# Side-chain swaps in a minibinder against the RRM domain of RNA-binding protein 47

An exposed phenylalanine on the first β-strand marks the site studied here, on an RNA recognition motif (RRM) of human RNA-binding protein 47. Two more phenylalanines lie beside it, and charged residues line the rim.

Target sequence: CRLFIGGIPKMKKREEILEEIAKVTEGVLDVIVYASAADKMKNRGFAFVEYESHRAAAMARRKLMPGRIQLWGHQIAVDWAEP

Starting minibinder, 94 residues: GVRRAMRRLGRAILADPPDVDRIERRFRELMRAVRREGMSMARRIFGPYARDILEELRVMIRELRSPSARVRREALRILRIMARIYLRAADRAQ

All structures and binding changes are computed rather than measured, and express how a structure prediction model rates each variant's interface.

In the starting model, binder helix 5 lies across the target's three phenylalanines, F4, F46 and F48. Helix 4 faces target K10 and R44, and the loop before it meets target P9 and H74. Each round makes one or more swaps in the best design so far, called the reference.

## Round 1: P48->A

With P48->A, computed binding stays about level. The proline sits in the binder loop before helix 4 and rests against target H74, as does the alanine that replaces it. The contact seems not to need proline's rigid ring. The starting design remains the reference.

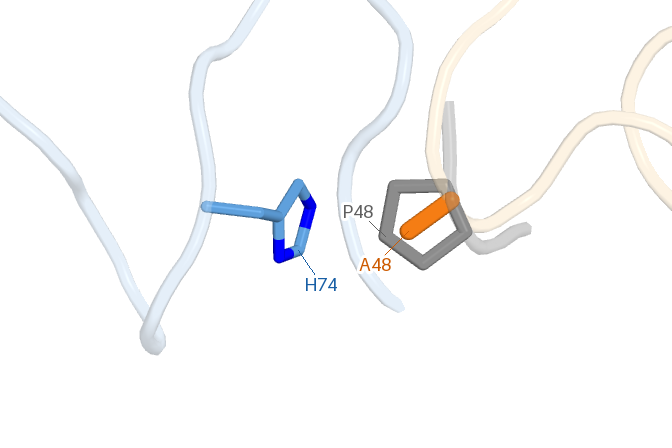
Binder P48->A beside target H74, with the old side chain in gray, the new one in orange and target residues in blue. Only one of the repeated predictions is pictured each time, with dashes for its possible hydrogen bonds; only those that persist from model to model count as bonds in the text.

## Round 2: E56->L and E63->A

Swapping E56->L and E63->A together sends computed binding sharply down. Both glutamates lie on binder helix 4, where E56 forms salt bridges with target K10 and R44, and E63 forms another with R44. The variant cannot be placed reliably on the target. Losing both negative charges opposite these basic loops is a likely cause, though the share of each is unknown. Neither swap is kept.

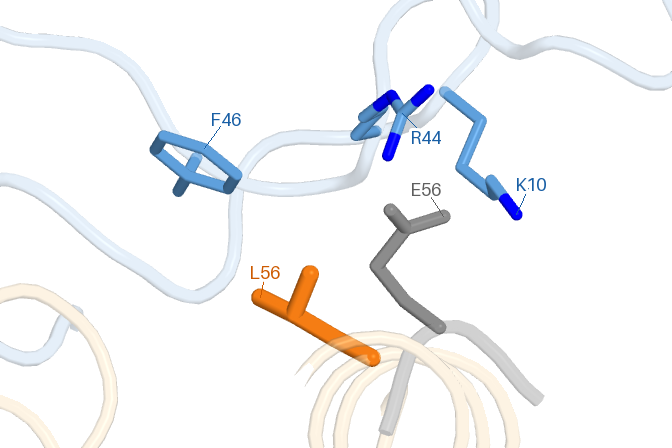
Binder E56->L with target K10, R44 and F46.

## Round 3: Y49->H and I81->D

The pair Y49->H and I81->D takes computed binding far down and is discarded. In the reference, loop residue Y49 leans on target P9 and H74, while I81 on helix 5 nestles against target F4, F48 and A81. The model finds no dependable arrangement for the variant. Burying an aspartate in that nonpolar patch should be costly, but the smaller, more polar histidine may also contribute.

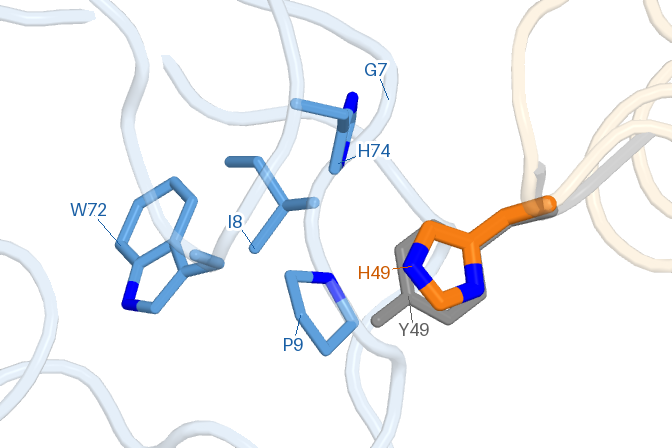
Binder Y49->H, laid onto the earlier design's pose, with target G7, I8, P9, W72 and H74.

## Round 4: M60->V and I85->V

After M60->V and I85->V, computed binding is essentially unchanged, and the reference stands. Position 60 on helix 4 only grazes target R44 with either side chain. On helix 5, V85 keeps the isoleucine's contacts with target F4, A77 and D79 but no longer reaches V78. Elsewhere, binder E56 gains contact with target F46, and binder R92 with target P66. A slightly smaller branched residue appears tolerable at 85, at least in this pairing.

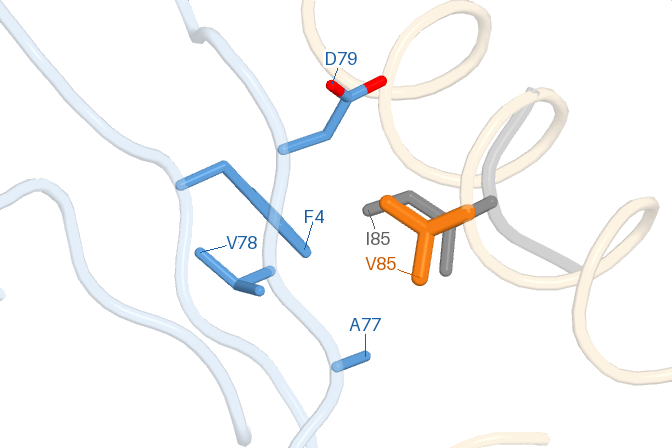
Binder I85->V with target F4, A77, V78 and D79.

## Round 5: M82->I

M82->I alone drives computed binding steeply down. The methionine extends from helix 5 to target F4, and with isoleucine there the binder has no trustworthy predicted placement. Since both residues are hydrophobic, shape is the probable issue: a flexible, unbranched chain may fit beside the ring where a shorter, β-branched one cannot. Methionine stays.

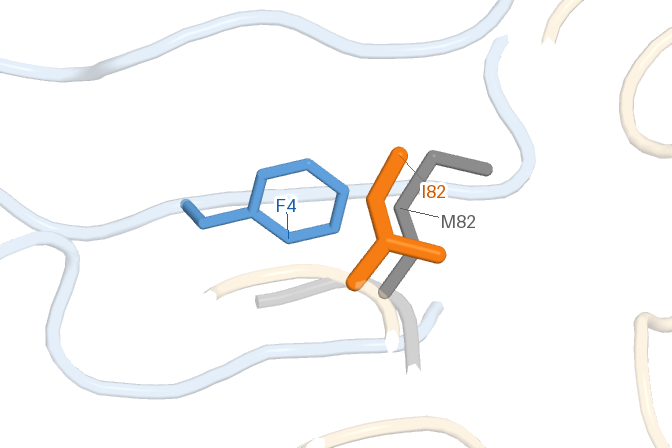
Binder M82->I beside target F4.

## Round 6: M60->L

With M60->L, computed binding goes up, and the variant becomes the reference. Leucine, like methionine, only brushes target R44, but binder E56, one turn away on helix 4, now lies against target F46. That contact also appears in round 4 without a gain, so it is not a sufficient explanation. Leucine may support the helix or its packing better than methionine or valine does.

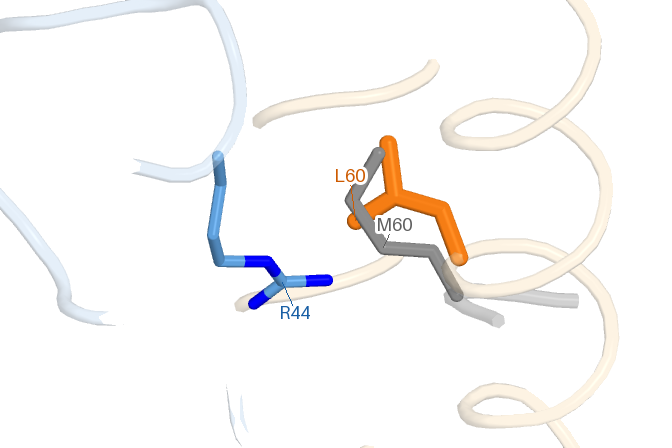
Binder M60->L beside target R44.

## Round 7: R77->S

R77->S leaves computed binding about where it was and is not adopted. In the reference, this helix 5 arginine lies against target F48. Serine makes no lasting target contact, and the hydrogen bond from binder E74 to target Y34 also disappears. Both interactions therefore seem dispensable here.

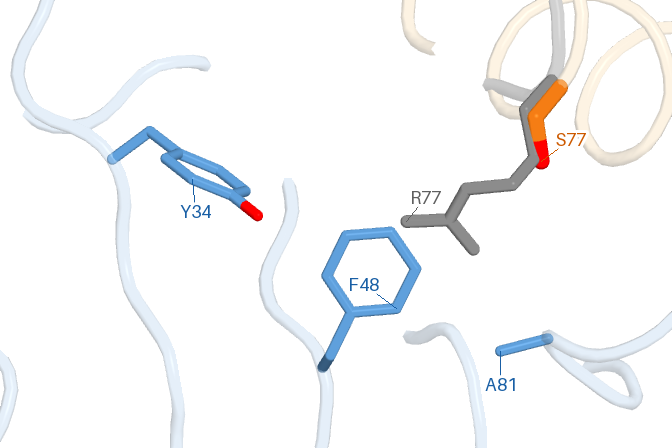
Binder R77->S with target Y34, F48 and A81.

## Round 8: I85->M and R88->N

When I85->M is combined with R88->N, computed binding goes down, and both helix 5 swaps are dropped. Methionine retains the contacts with target F4, A77 and D79 and adds V78, which I85 does not reach in the current reference. Asparagine gives up the arginine's salt bridge to target D79. The cost could come from the more flexible chain at 85, from the asparagine, or from both.

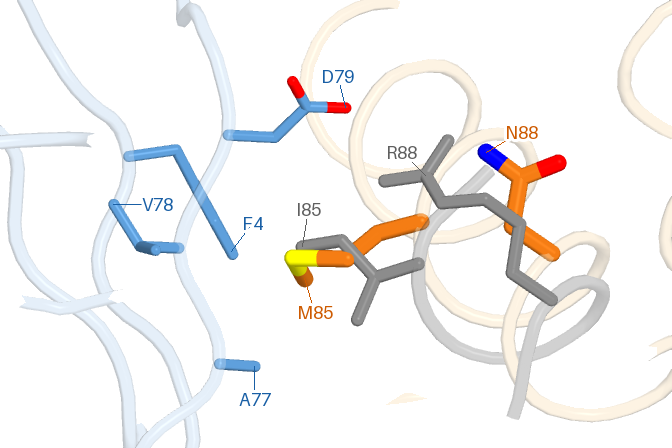
Binder I85->M and R88->N with target F4, A77, V78 and D79.

## Round 9: P48->A

Repeated on the reference carrying L60, P48->A makes no appreciable difference to computed binding. Alanine again takes over the loop's contact with target H74, suggesting that a small nonpolar side chain suffices. The reference keeps its proline.

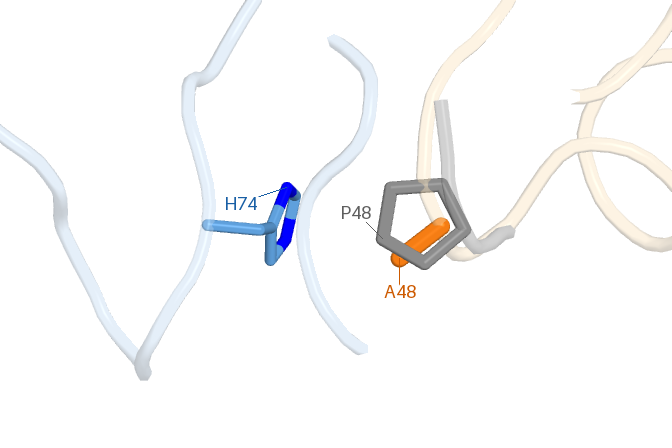
Binder P48->A next to target H74.

## Round 10: R88->V

Under R88->V, computed binding holds steady, and the swap is not carried forward. Valine loses the salt bridge to target D79 and finds no other stable partner. The bridge may be redundant because binder R84 pairs with the same aspartate. This points toward I85->M as the liability in round 8, although valine and asparagine need not behave alike.

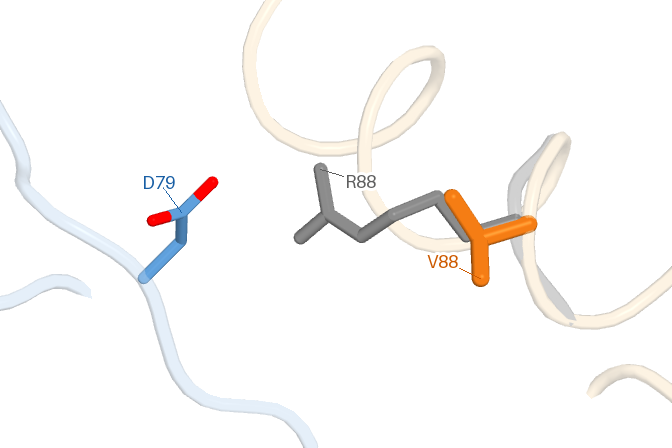
Binder R88->V beside target D79.

## Round 11: I53->T

I53->T sends computed binding up by a wide margin and joins L60 in the reference. This helix 4 position makes only glancing contact with target G7 before and after, so the contacts do not explain the gain. One possibility is that a smaller side chain bearing a hydroxyl sits more comfortably near the exposed backbone of a glycine.

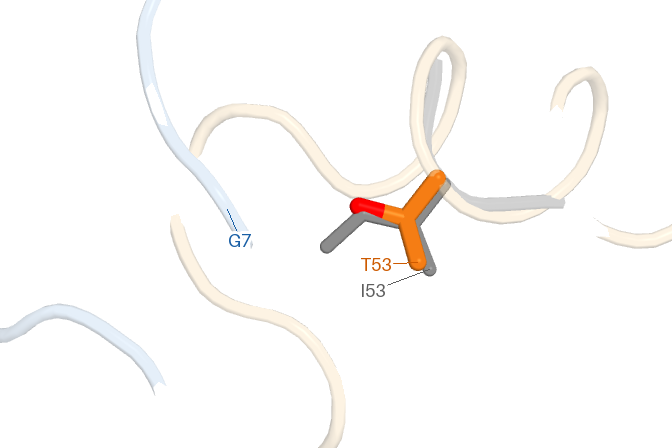
Binder I53->T beside target G7.

## Round 12: Y86->L

Following Y86->L, computed binding goes down heavily, so the tyrosine is retained. From helix 5 it reaches target A77 on the sheet, whereas leucine holds no consistent contact with the target. The long, flat aromatic side chain probably fills space that leucine cannot, and it may also brace the binder's own fold.

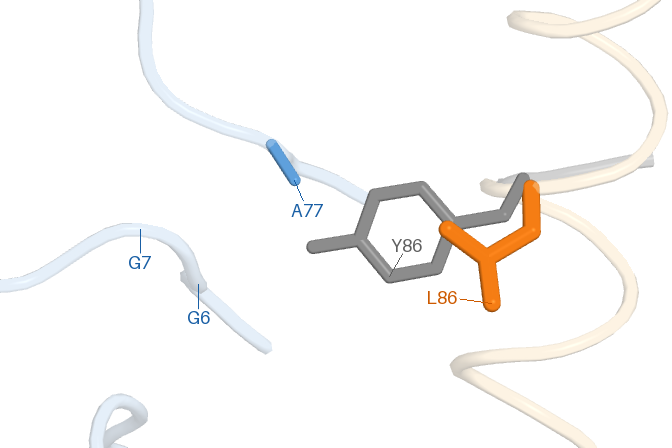
Binder Y86->L with target G6, G7 and A77.

## Round 13: I23->L and P48->A

Together, I23->L and P48->A move computed binding up, and both enter the reference. Position 23 on helix 2 has no persistent target contact with either residue, and A48 preserves the contact with target H74. Binder R88 now comes near target R61, a pairing of like charges that hardly explains an improvement. Because P48->A is neutral in earlier backgrounds, an effect of L23 within the binder is plausible, but that swap is not tested alone.

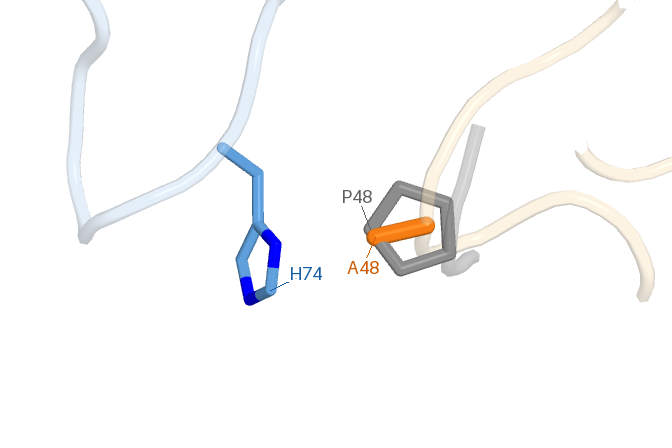
Binder P48->A with target H74.

## Round 14: Y49->L and I85->F

Y49->L with I85->F brings computed binding down, and the reference is unchanged. In the loop, leucine keeps the tyrosine's contacts with target P9 and H74 but trades I8 for G7. On helix 5, phenylalanine keeps target A77 and V78 and reaches P66, while losing F4 and D79. Binder I78 also parts from target Y34. The ring may be too bulky for the isoleucine's place, though either swap could account for the decline.

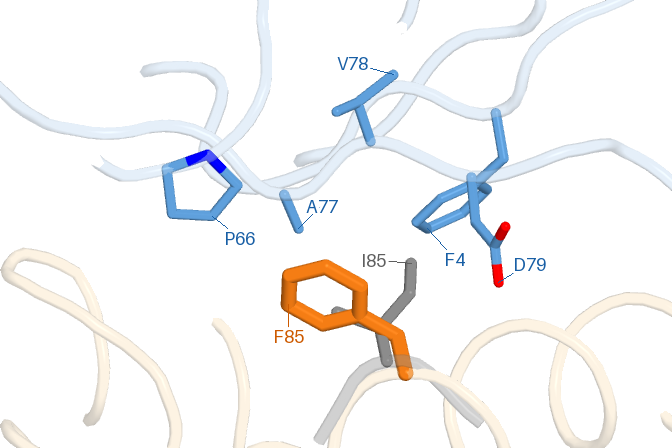
Binder I85->F with target F4, P66, A77, V78 and D79.

## Round 15: Y86->L

Tried with L23 and A48 in place, Y86->L again pulls computed binding far down and is set aside. The contact with target A77 vanishes, and this time the binder shifts. Its own F46 meets target F4 and forms a backbone hydrogen bond with target G7, which binder Y49 now also touches. Meanwhile binder E56, E74 and R77 lose their respective contacts with target F46, Y34 and F48. The new contacts evidently do not compensate, and Y86 may help to seat the binder.

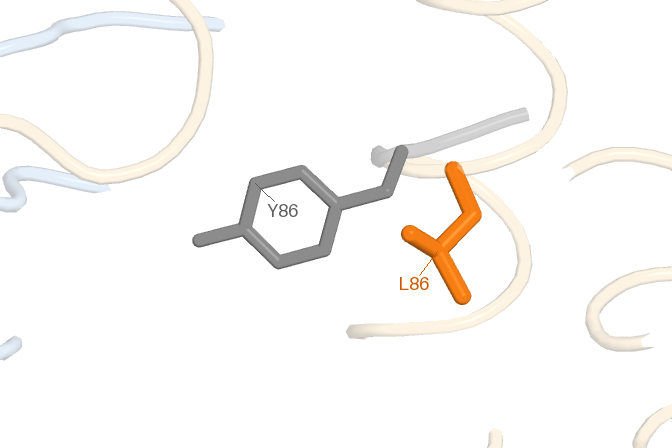
Binder Y86->L, with the old binder laid onto the new pose and no target residue near enough to draw.

## Round 16: L60->I and E63->A

With L60->I and E63->A on helix 4, computed binding goes down, and neither is kept. Isoleucine skims target F46 as well as R44, while alanine removes a salt bridge to R44. Binder E74 and I78 both lose hold of target Y34. This agrees with round 2 in suggesting that the charge at 63 is useful, but in each case a second swap clouds the attribution.

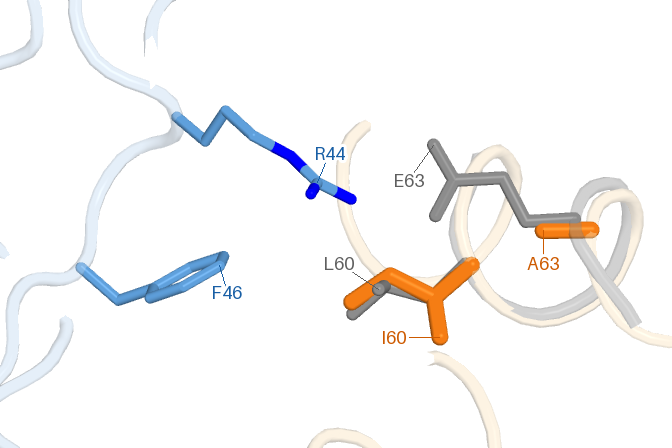
Binder L60->I and E63->A with target R44 and F46.

## Round 17: I85->W

I85->W pushes computed binding a long way down, and isoleucine stays. Like phenylalanine in round 14, tryptophan touches target P66, A77 and V78 while giving up F4 and D79, and binder I78 again loses target Y34. Here the swap stands alone, which strengthens the inference that a large ring cannot fit where isoleucine meets the sheet.

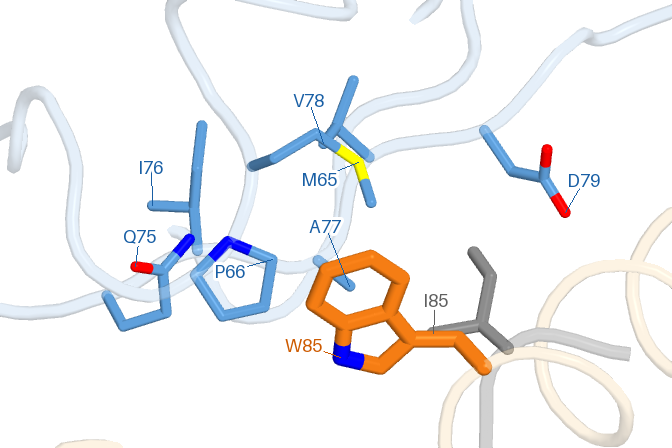
Binder I85->W with target M65, P66, Q75, I76, A77, V78 and D79.

## The design with I23->L, P48->A, I53->T and M60->L

The best design is the reference established in round 13, whose computed binding is far above that of the start and whose interface is predicted with confidence.

Final sequence: GVRRAMRRLGRAILADPPDVDRLERRFRELMRAVRREGMSMARRIFGAYARDTLEELRVLIRELRSPSARVRREALRILRIMARIYLRAADRAQ

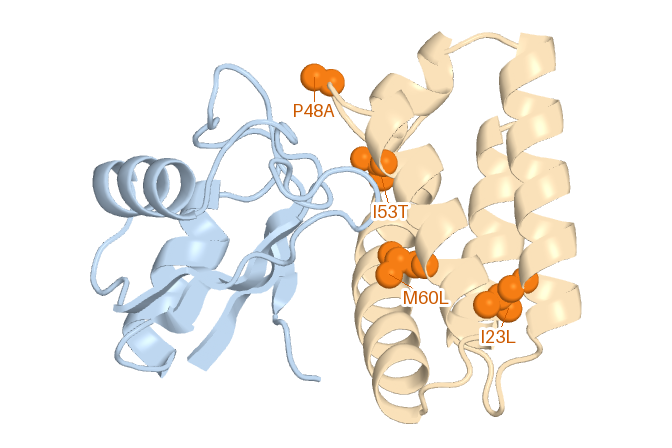
The final complex, with the target in pale blue, the binder in pale orange and side chains that differ from the start as orange spheres.

The predictions favor a closely fitted nonpolar face on helix 5. Binder I78 covers target Y34 and F46, binder I81, M82 and I85 surround target F4, and binder Y86 reaches target A77. Single swaps support methionine over isoleucine at 82 and tyrosine over leucine at 86. Position 85 appears to suit a compact branched residue, either isoleucine or valine.

At the rim, the favored designs set binder E56 against target K10 and R44, E63 against R44, and Y49 against target I8, P9 and H74, although the evidence comes from paired swaps. Binder R84 pairs with target D79 but is untested, while positions 48, 77 and 88 each tolerate a smaller residue. The gains traceable to single swaps, T53 and L60, arise where the binder scarcely meets the target.

The predictions thus favor refining these margins while preserving the central face. They disfavor branching at 82, large rings at 85 and loss of the ring at 86, and, less certainly, a charge at 81 or removal of the acids facing the target's basic loops.